The starting design is an antibody Fv against a head-tail connector protein from Alphaproteobacteria. It has no settled position on the target, so none of its contacts can be trusted. Every structure and every effect on binding described here is a computed prediction, and none has been measured.

Target: MTDLSALKLHLRLDADDTSEDTLLEAKLAAATAMARAYTGTSRTGPVRDEAILKIAAELYENREADAAPVEALRLLDPFRNWTFG

Starting design: VH: EVQLQESGPSLVKPSQTLSLTCSVTGDSVTSVMWSWIRKFPGNKLEYMGYIEDDGETSYHPSLKSRISITRDTSKNQYYLQLNSVTTEDTATYYCARHPFDYWGQGTSVTVSS VL: DIVLTQSPATLSVTPGDSVSLSCRASQSVIYALHWYQQKSHESPRLLIKYANMLDSGIPSRFSGSGSGTDFTLSINSVETEDFGMYFCQQSLTDTYTFGGGTKLEIK

Here is the predicted structure of the unmutated complex.
Amino acid sequence: MTDLSALKLHLRLDADDTSEDTLLEAKLAAATAMARAYTGTSRTGPVRDEAILKIAAELYENREADAAPVEALRLLDPFRNWTFG
Amino acid sequence: EVQLQESGPSLVKPSQTLSLTCSVTGDSVTSVMWSWIRKFPGNKLEYMGYIEDDGETSYHPSLKSRISITRDTSKNQYYLQLNSVTTEDTATYYCARHPFDYWGQGTSVTVSS
Amino acid sequence: DIVLTQSPATLSVTPGDSVSLSCRASQSVIYALHWYQQKSHESPRLLIKYANMLDSGIPSRFSGSGSGTDFTLSINSVETEDFGMYFCQQSLTDTYTFGGGTKLEIK
Repeated sequence: MTDLSALKLHLRLDADDTSEDTLLEAKLAAATAMARAYTGTSRTGPVRDEAILKIAAELYENREADAAPVEALRLLDPFRNWTFG
Repeated sequence: EVQLQESGPSLVKPSQTLSLTCSVTGDSVTSVMWSWIRKFPGNKLEYMGYIEDDGETSYHPSLKSRISITRDTSKNQYYLQLNSVTTEDTATYYCARHPFDYWGQGTSVTVSS
Repeated sequence: DIVLTQSPATLSVTPGDSVSLSCRASQSVIYALHWYQQKSHESPRLLIKYANMLDSGIPSRFSGSGSGTDFTLSINSVETEDFGMYFCQQSLTDTYTFGGGTKLEIK
């Protein structure tokens, strides 16, 4: 699950603190779009959800966005060719 | 391995419908998102749209009124229909698998009277 | 739409030269920028994904850098098989767009 609640939990932010909700939603949306483009699918799953949360967290923590979150993207590698033949 | 091949007419008259087929081997048209991309004279590439693994489609807004992407899973093919073509639709048309790691060879289509 | 502007339009070099190709986005695409090569009579070939991740089987003389709005494709010691068109493409949104291309040609 990749909602605002899950991202706050991942970042260890207070769930009741809404002061950055707009920013966090934007980072989550960008991370979701990156995962879709990387894998070529919108299929959900626990590993994909974890990758999205890691990408969003990196975008939040590195607001100048100066490098691709390669480690988080590579979690998606198994999903790039879901069928094996 | 994964191979894509476009097929269809090379000449279409203005106001007609352009219909193209992408035949896929080495993968399933239900595995990931599959797209159509065209290259105009002058080397300008334009993304046209995709069909998702679940059959949902997304189209470039400029084409949304004229474009349809469909598939036939039993033949492992997907299709482009572009209605009401004009000479501005003259291009080389490619099918491609997301994340654009496999492309067909392209098929040249001329729209002319 | 996110407009990608590539420069120069044409780059004439001698094999062995090192070159850099520019792609500038009309708004930040973060890292969601990819590079393709298209040689005469061939389909596009993915070179670089996510600004700097070399695709499998691509020679290490190719590299990518940049983020946000300014991106560079570098070729260290151009080889004769490298001549052709180079395109950037963004995937920040589902309305993917391509740059106008840079033609790399022999001097």

HC and LC mark the binder's heavy and light chains, each numbered sequentially rather than by an antibody scheme. Each mutant is built on the best design so far, called the parent, and compared with it.

## Mutant 1: HC M33T

On this prediction, HC M33T would make binding weaker. The edit replaces a long, flexible side chain in CDR-H1 with a short, branched, polar one. Lost hydrophobic surface may matter, but neither design docks reliably enough to tell.

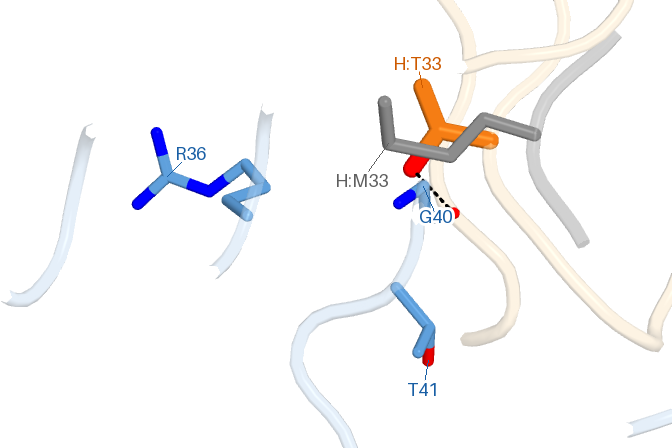
HC M33T beside target Arg36, Gly40 and Thr41, with the old side chain gray, the new one orange and target residues blue. The close-ups each come from a single predicted structure, whose polar contacts are dashed; the text goes by what most predictions agree on, which may be fewer bonds.

## Mutant 2: HC G26L, HC H98P, LC S91R

With HC G26L, HC H98P and LC S91R, predicted recognition of the target is poorer than in the parent. CDR-H1 loses a flexible glycine, CDR-H3 gains a rigid proline and CDR-L3 gains a bulky positive charge. The placement stays uncertain, so no contact explains the decline.

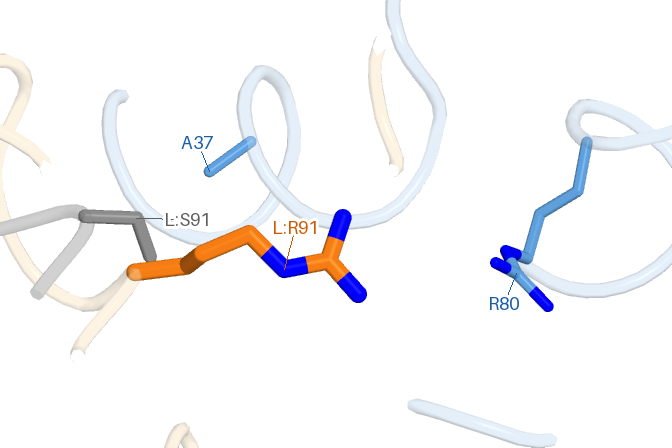
LC S91R with target Ala37 and Arg80.

## Mutant 3: HC S31R, LC N52M

Effect on affinity of HC S31R with LC N52M: none expected. HC Arg31 in CDR-H1 only grazes target Thr41, Arg43 and Trp82, while LC Met52 in CDR-L2 finds no lasting partner. Both side chains are longer, but neither appears to gain a useful hold.

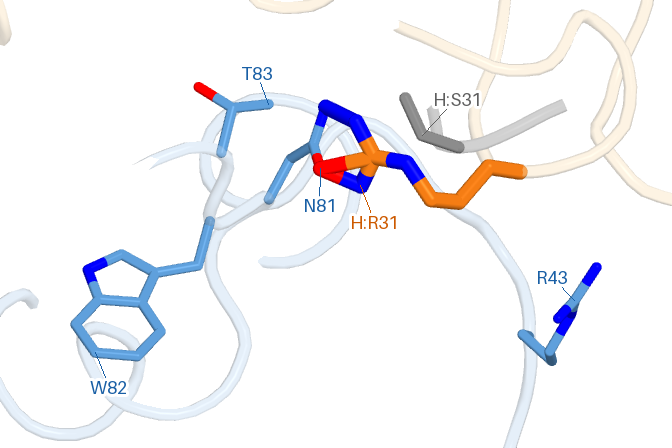
HC S31R with target Arg43, Asn81, Trp82 and Thr83.

## Mutant 4: HC M33Y, HC W34R, HC P99N

When HC M33Y, HC W34R and HC P99N are introduced, the modelled complex is about as tight as the parent's. HC Tyr33 lies against target Gly40 and Thr41, makes a backbone-to-backbone hydrogen bond with Gly40 and also bonds to Ser42. HC Asn99 in CDR-H3 skims target residues 37 to 40 and Arg80.

HC Arg34 has no stable contact with the target and replaces a tryptophan that probably faces into the antibody. The new contacts bring no net gain, so the starting design remains the parent.

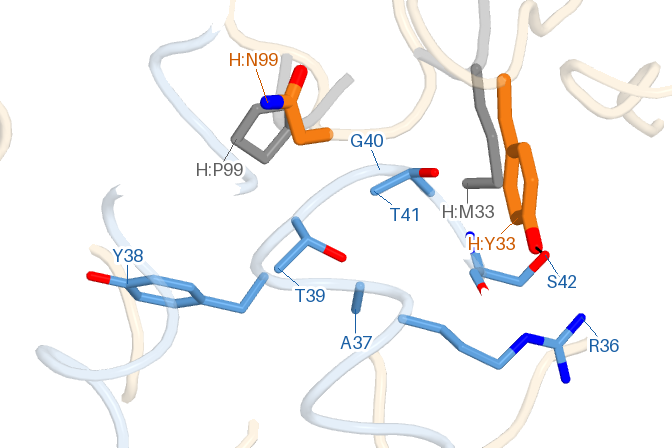
HC M33Y and HC P99N with the target stretch from Arg36 to Ser42.

## Mutant 5: HC D27S, HC T30S, HC P99V

Our model suggests that HC D27S, HC T30S and HC P99V together leave recognition of the target about the same. CDR-H1 sheds a negative charge and a methyl group, and CDR-H3 trades proline for a small hydrophobic residue. The binder still finds no definite seat.

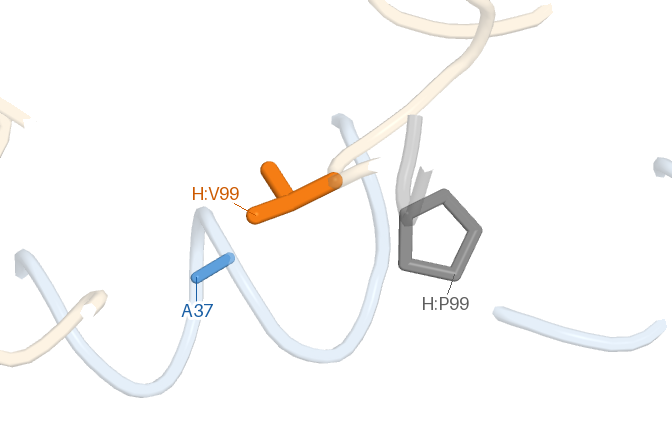
HC P99V near target Ala37, with the old binder laid onto the new pose.

## Mutant 6: LC Y31K, LC D94H

For the LC Y31K and LC D94H mutant, predicted affinity declines. An aromatic ring in CDR-L1 becomes a flexible, positively charged chain, and CDR-L3 loses an acid. Either could be costly, but the docking is too uncertain to show which.

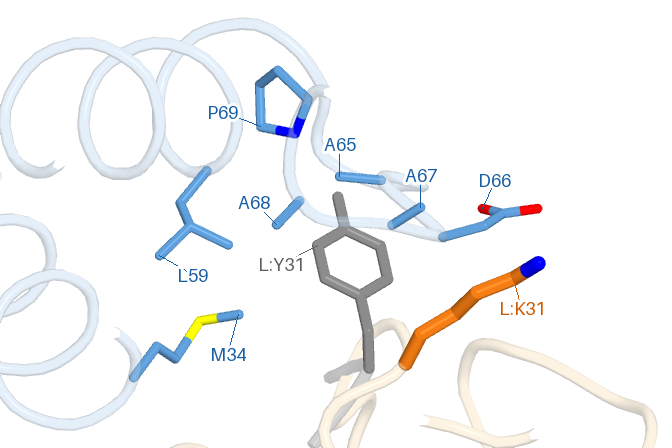
LC Y31K with target Met34, Leu59 and Ala65 to Pro69.

## Mutant 7: HC R97L, HC P99W, LC M53I

On this prediction, HC R97L, HC P99W and LC M53I would weaken binding. CDR-H3 becomes much more hydrophobic and loses arginine's hydrogen-bond donors, while CDR-L2 takes a branched side chain. No dependable pose emerges to explain the loss, and the set is dropped.

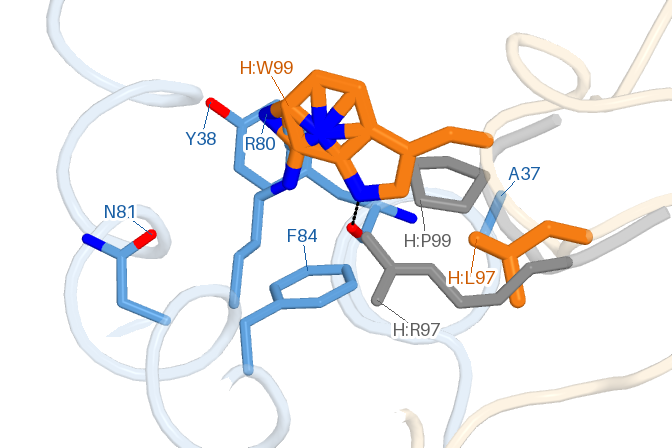
HC P99W and HC R97L with target Ala37, Tyr38, Arg80, Asn81 and Phe84.

## Mutant 8: HC M33Y, HC P99N

With HC M33Y and HC P99N, modelled recognition of the target is roughly equal to the parent's. This is mutant 4 with HC Trp34 left in place, and here the pose is unresolved. The tyrosine contacts seen in that mutant therefore deserve caution.

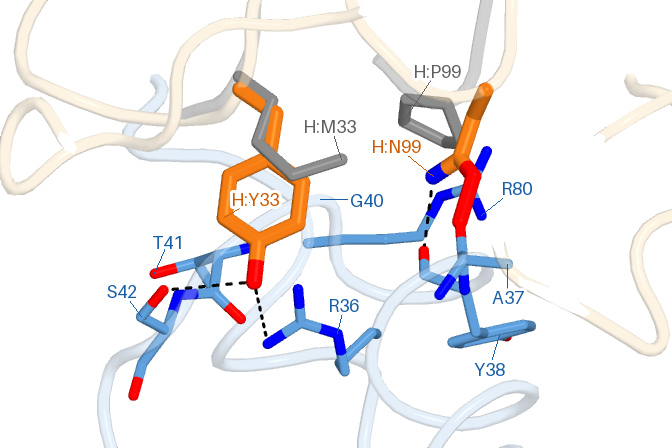
HC M33Y and HC P99N with target Arg36 to Tyr38, Gly40 to Ser42, and Arg80.

## Mutant 9: HC S31R, LC I30V

Effect on affinity of HC S31R with LC I30V: none expected. The CDR-H1 arginine returns, now paired with a CDR-L1 side chain one carbon smaller. The binder's position is undefined, and even the faint contacts of mutant 3 cannot be confirmed.

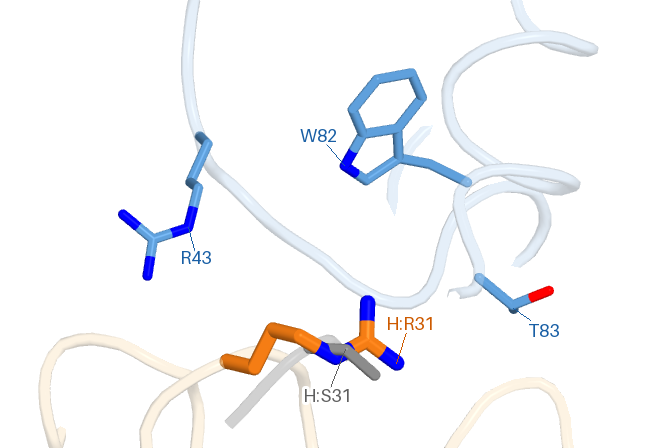
HC S31R with target Arg43, Trp82 and Thr83.

## Mutant 10: HC M33F, LC Y31F

When HC M33F and LC Y31F are introduced, the complex is predicted to be tighter, and a defined pose appears. HC Phe33 rests against target Arg36, Gly40, Thr41 and Ser42, and its backbone hydrogen-bonds to that of Gly40. Having no side chain, the glycine lets a flat ring come close.

LC Phe31 settles among target Met34, Leu59, Ala67, Ala68 and Pro69, a nonpolar patch that plausibly suits a ring without a hydroxyl. The two edits cannot be credited separately, and both pass into the new parent.

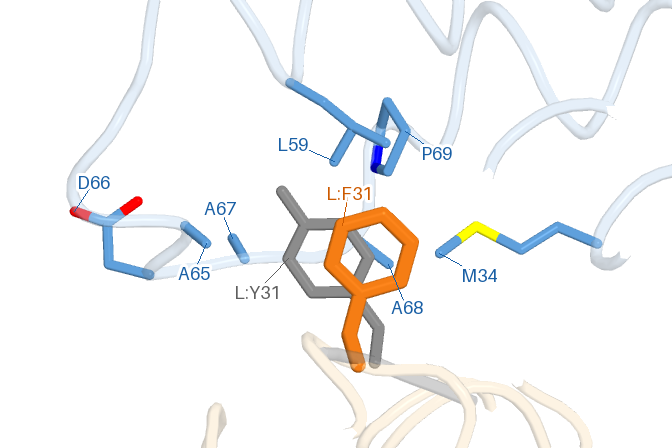
LC Y31F with target Met34, Leu59 and Ala65 to Pro69.

## Mutant 11: HC H98Q, HC P99I, HC D101G

Our model suggests that HC H98Q, HC P99I and HC D101G, all in CDR-H3, greatly enhance recognition of the target. HC His98 simply lay against target Gly40. HC Gln98 keeps that contact and adds hydrogen bonds to the backbone of target Thr39 and Phe79. HC Pro99 touched target Arg80, whereas HC Ile99 covers target Ala37. HC Asp101 had no regular partner, and the glycine only brushes target Arg80.

The unedited HC Phe100 now meets target Ala37 and Tyr38 and hydrogen-bonds through its backbone to Arg80. Removing a proline and adding a glycine may let the loop reshape to fit.

Three interactions disappear: HC Val32 against target Gly40, the LC Tyr50 bond to the target Tyr38 backbone, and the LC Asp94 salt bridge with target Arg36. The gains appear to outweigh them, and all three edits are carried forward.

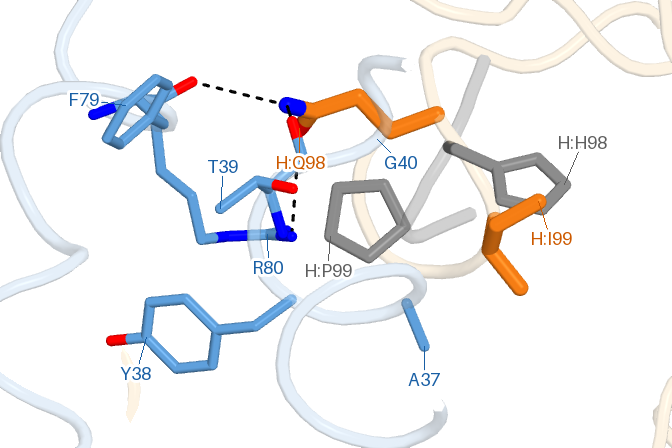
HC H98Q and HC P99I with target Ala37 to Gly40, Phe79 and Arg80.

## Mutant 12: HC D53A, HC I99S

For the HC D53A and HC I99S mutant, predicted affinity declines sharply. In the parent, HC Asp53 of CDR-H2 hydrogen-bonds to target Thr41 and Ser42, and HC Ile99 covers target Ala37. Alanine cannot make those side-chain bonds, and serine offers little nonpolar surface. The defined pose is lost, possibly through both changes.

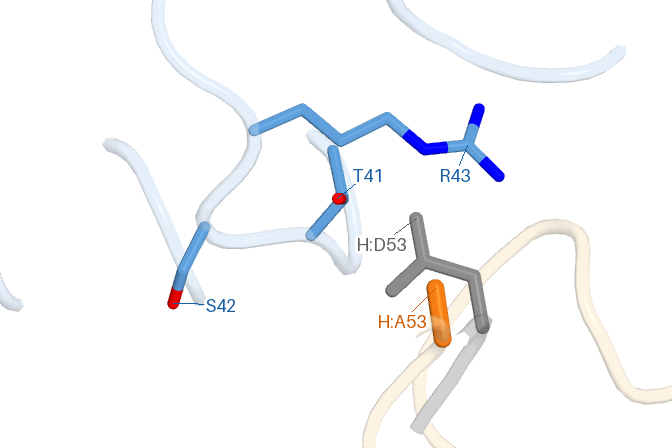
HC D53A with target Thr41, Ser42 and Arg43.

## Mutant 13: HC F33Y, HC D54P, LC S91N

On this prediction, HC F33Y, HC D54P and LC S91N would make binding much weaker. The parent's HC Phe33 fits against target Arg36 and Gly40 to Ser42. HC Asp54 only just reaches target Ser42, and LC Ser91 grazes target Ala33 and Ala37.

The mutant no longer docks convincingly. Proline might distort CDR-H2 next to HC Asp53, or the larger side chains might crowd the interface. Tyrosine did fit against this target loop in mutant 4, so it cannot be singled out.

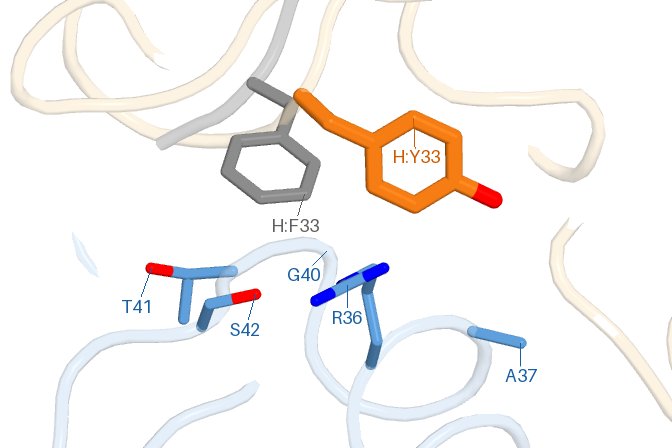
HC F33Y with target Arg36, Ala37 and Gly40 to Ser42.

## Mutant 14: LC K49M

With LC K49M, predicted recognition of the target is about equal to the parent's. The framework lysine leans on target Tyr38 and sits near the like charge of target Arg80. Methionine keeps the tyrosine contact without that charge, but HC Gln98 loses its bond to the target Phe79 backbone. The effects may cancel or simply be small, and the lysine stays.

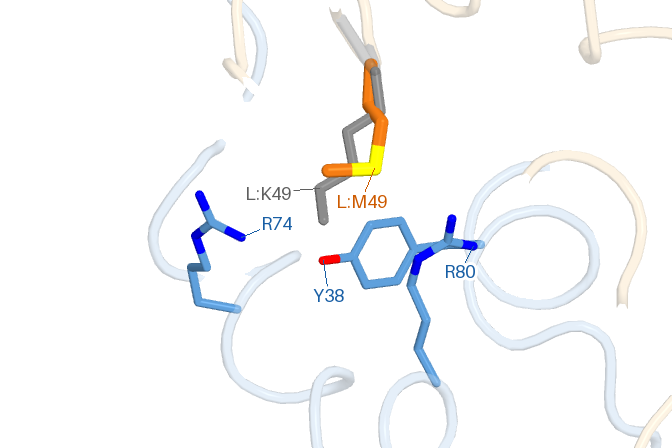
LC K49M with target Tyr38, Arg74 and Arg80.

## Mutant 15: HC E52Q, HC D53R

Effect on predicted affinity of HC E52Q with HC D53R: strongly detrimental. In the parent, HC Glu52 forms a salt bridge with target Arg36, and HC Asp53 bonds to target Thr41 and Ser42. The edits remove both CDR-H2 acids and add a positive charge facing an arginine-bearing surface. That mismatch probably explains why the binder loses its defined position.

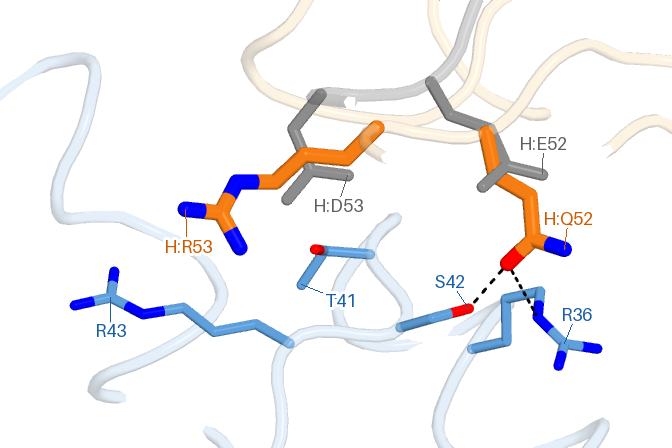
HC D53R and HC E52Q with target Arg36, Thr41, Ser42 and Arg43.

## Mutant 16: LC T95P

When LC T95P is introduced, the modelled complex is tighter. Neither threonine nor proline at this CDR-L3 position makes lasting contact with the target. Elsewhere, LC Phe31 adds target Ala65 to its partners, and LC Ser67 stops resting against target Asp66.

These shifts do not clearly explain the gain. Proline may stiffen the loop in a favorable shape, acting indirectly. This mutant becomes the parent.

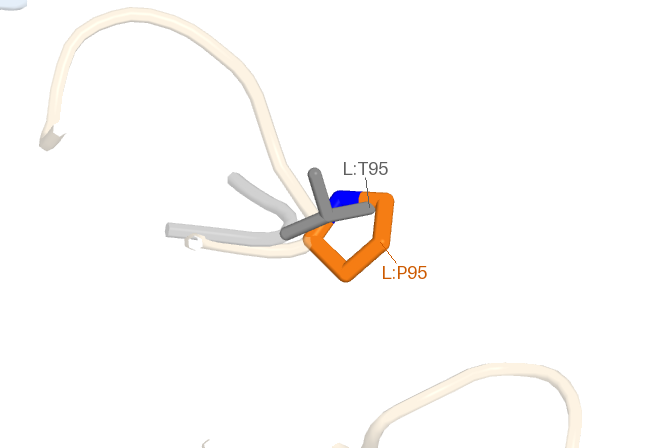
LC T95P, with no target residue close enough to be drawn.

## Mutant 17: LC I30V

Our model suggests that LC I30V has little effect on recognition of the target. Isoleucine touches target Met34, while valine touches target Leu59 instead. LC Leu92 gains a contact with target Ala30, and HC Arg97 loses one with target Trp82. This looks like an even trade of packing contacts, and the isoleucine is retained.

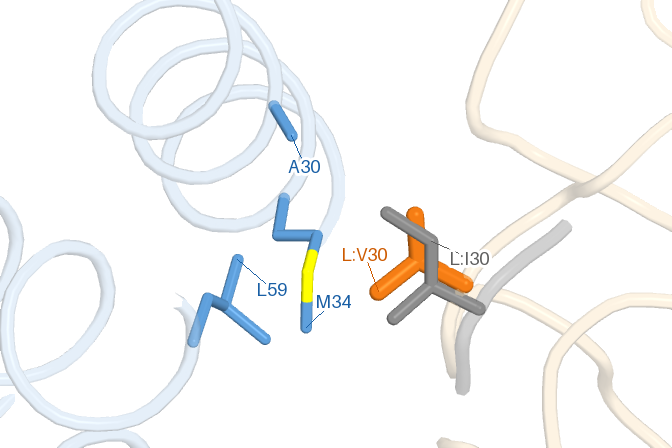
LC I30V with target Ala30, Met34 and Leu59.

## Mutant 18: LC N52S

For the LC N52S mutant, predicted affinity holds steady. The CDR-L2 asparagine lightly touches target Ala67, Ala68 and Val70, and the shorter serine just reaches Ala68. The position seems too peripheral for this change to matter, and the parent is kept.

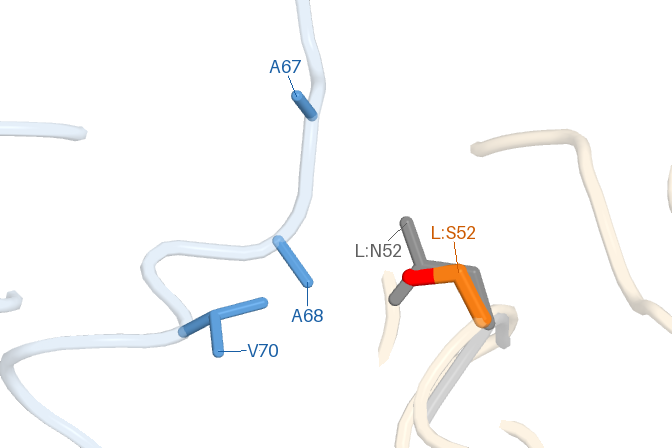
LC N52S with target Ala67, Ala68 and Val70.

## What the target wants

The best design is mutant 16, which carries HC M33F, H98Q, P99I and D101G with LC Y31F and T95P. It has a well-defined modelled interface and is predicted to bind far better than the starting design.

Final design: VH: EVQLQESGPSLVKPSQTLSLTCSVTGDSVTSVFWSWIRKFPGNKLEYMGYIEDDGETSYHPSLKSRISITRDTSKNQYYLQLNSVTTEDTATYYCARQIFGYWGQGTSVTVSS VL: DIVLTQSPATLSVTPGDSVSLSCRASQSVIFALHWYQQKSHESPRLLIKYANMLDSGIPSRFSGSGSGTDFTLSINSVETEDFGMYFCQQSLTDPYTFGGGTKLEIK

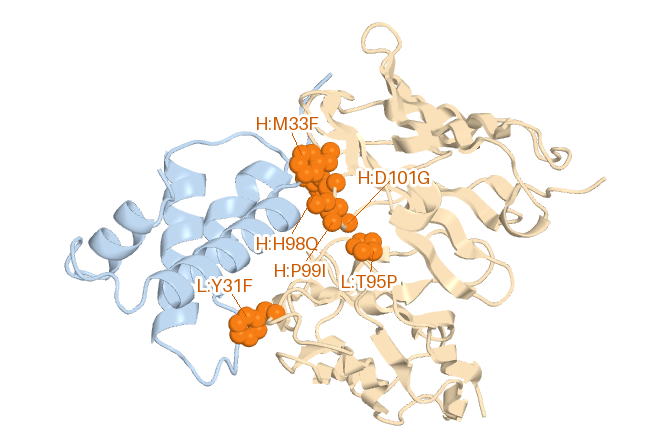
The whole final complex, with the target pale blue, the binder pale orange and the side chains that differ from the start as orange spheres.

The predictions favor an aromatic anchor on each chain: HC Phe33 against target Arg36 and the Gly40 to Ser42 loop, and LC Phe31 in the nonpolar patch around target Leu59 and Pro69. LC Ile30, Tyr50 and Met53 extend the hydrophobic cover across target Met34, Tyr38, Val70 and Leu73.

In CDR-H3 they favor polar side chains followed by hydrophobic ones. HC Arg97 bonds to the backbone of target Arg80 and Asn81, and HC Gln98 to that of target Thr39 and Phe79. HC Ile99 and Phe100 cover target Ala37, with the ring also reaching Tyr38 and Arg80. Glycine at HC 101 and proline at LC 95 may help by shaping their loops.

In CDR-H2 they favor acids: HC Glu52 pairs with target Arg36, and HC Asp53 bonds to target Ser42 and pairs with Arg43. The changes to avoid, though tested only in combinations, are removing or reversing those charges, putting proline beside them, shrinking HC Ile99 to serine, and placing lysine at LC 31.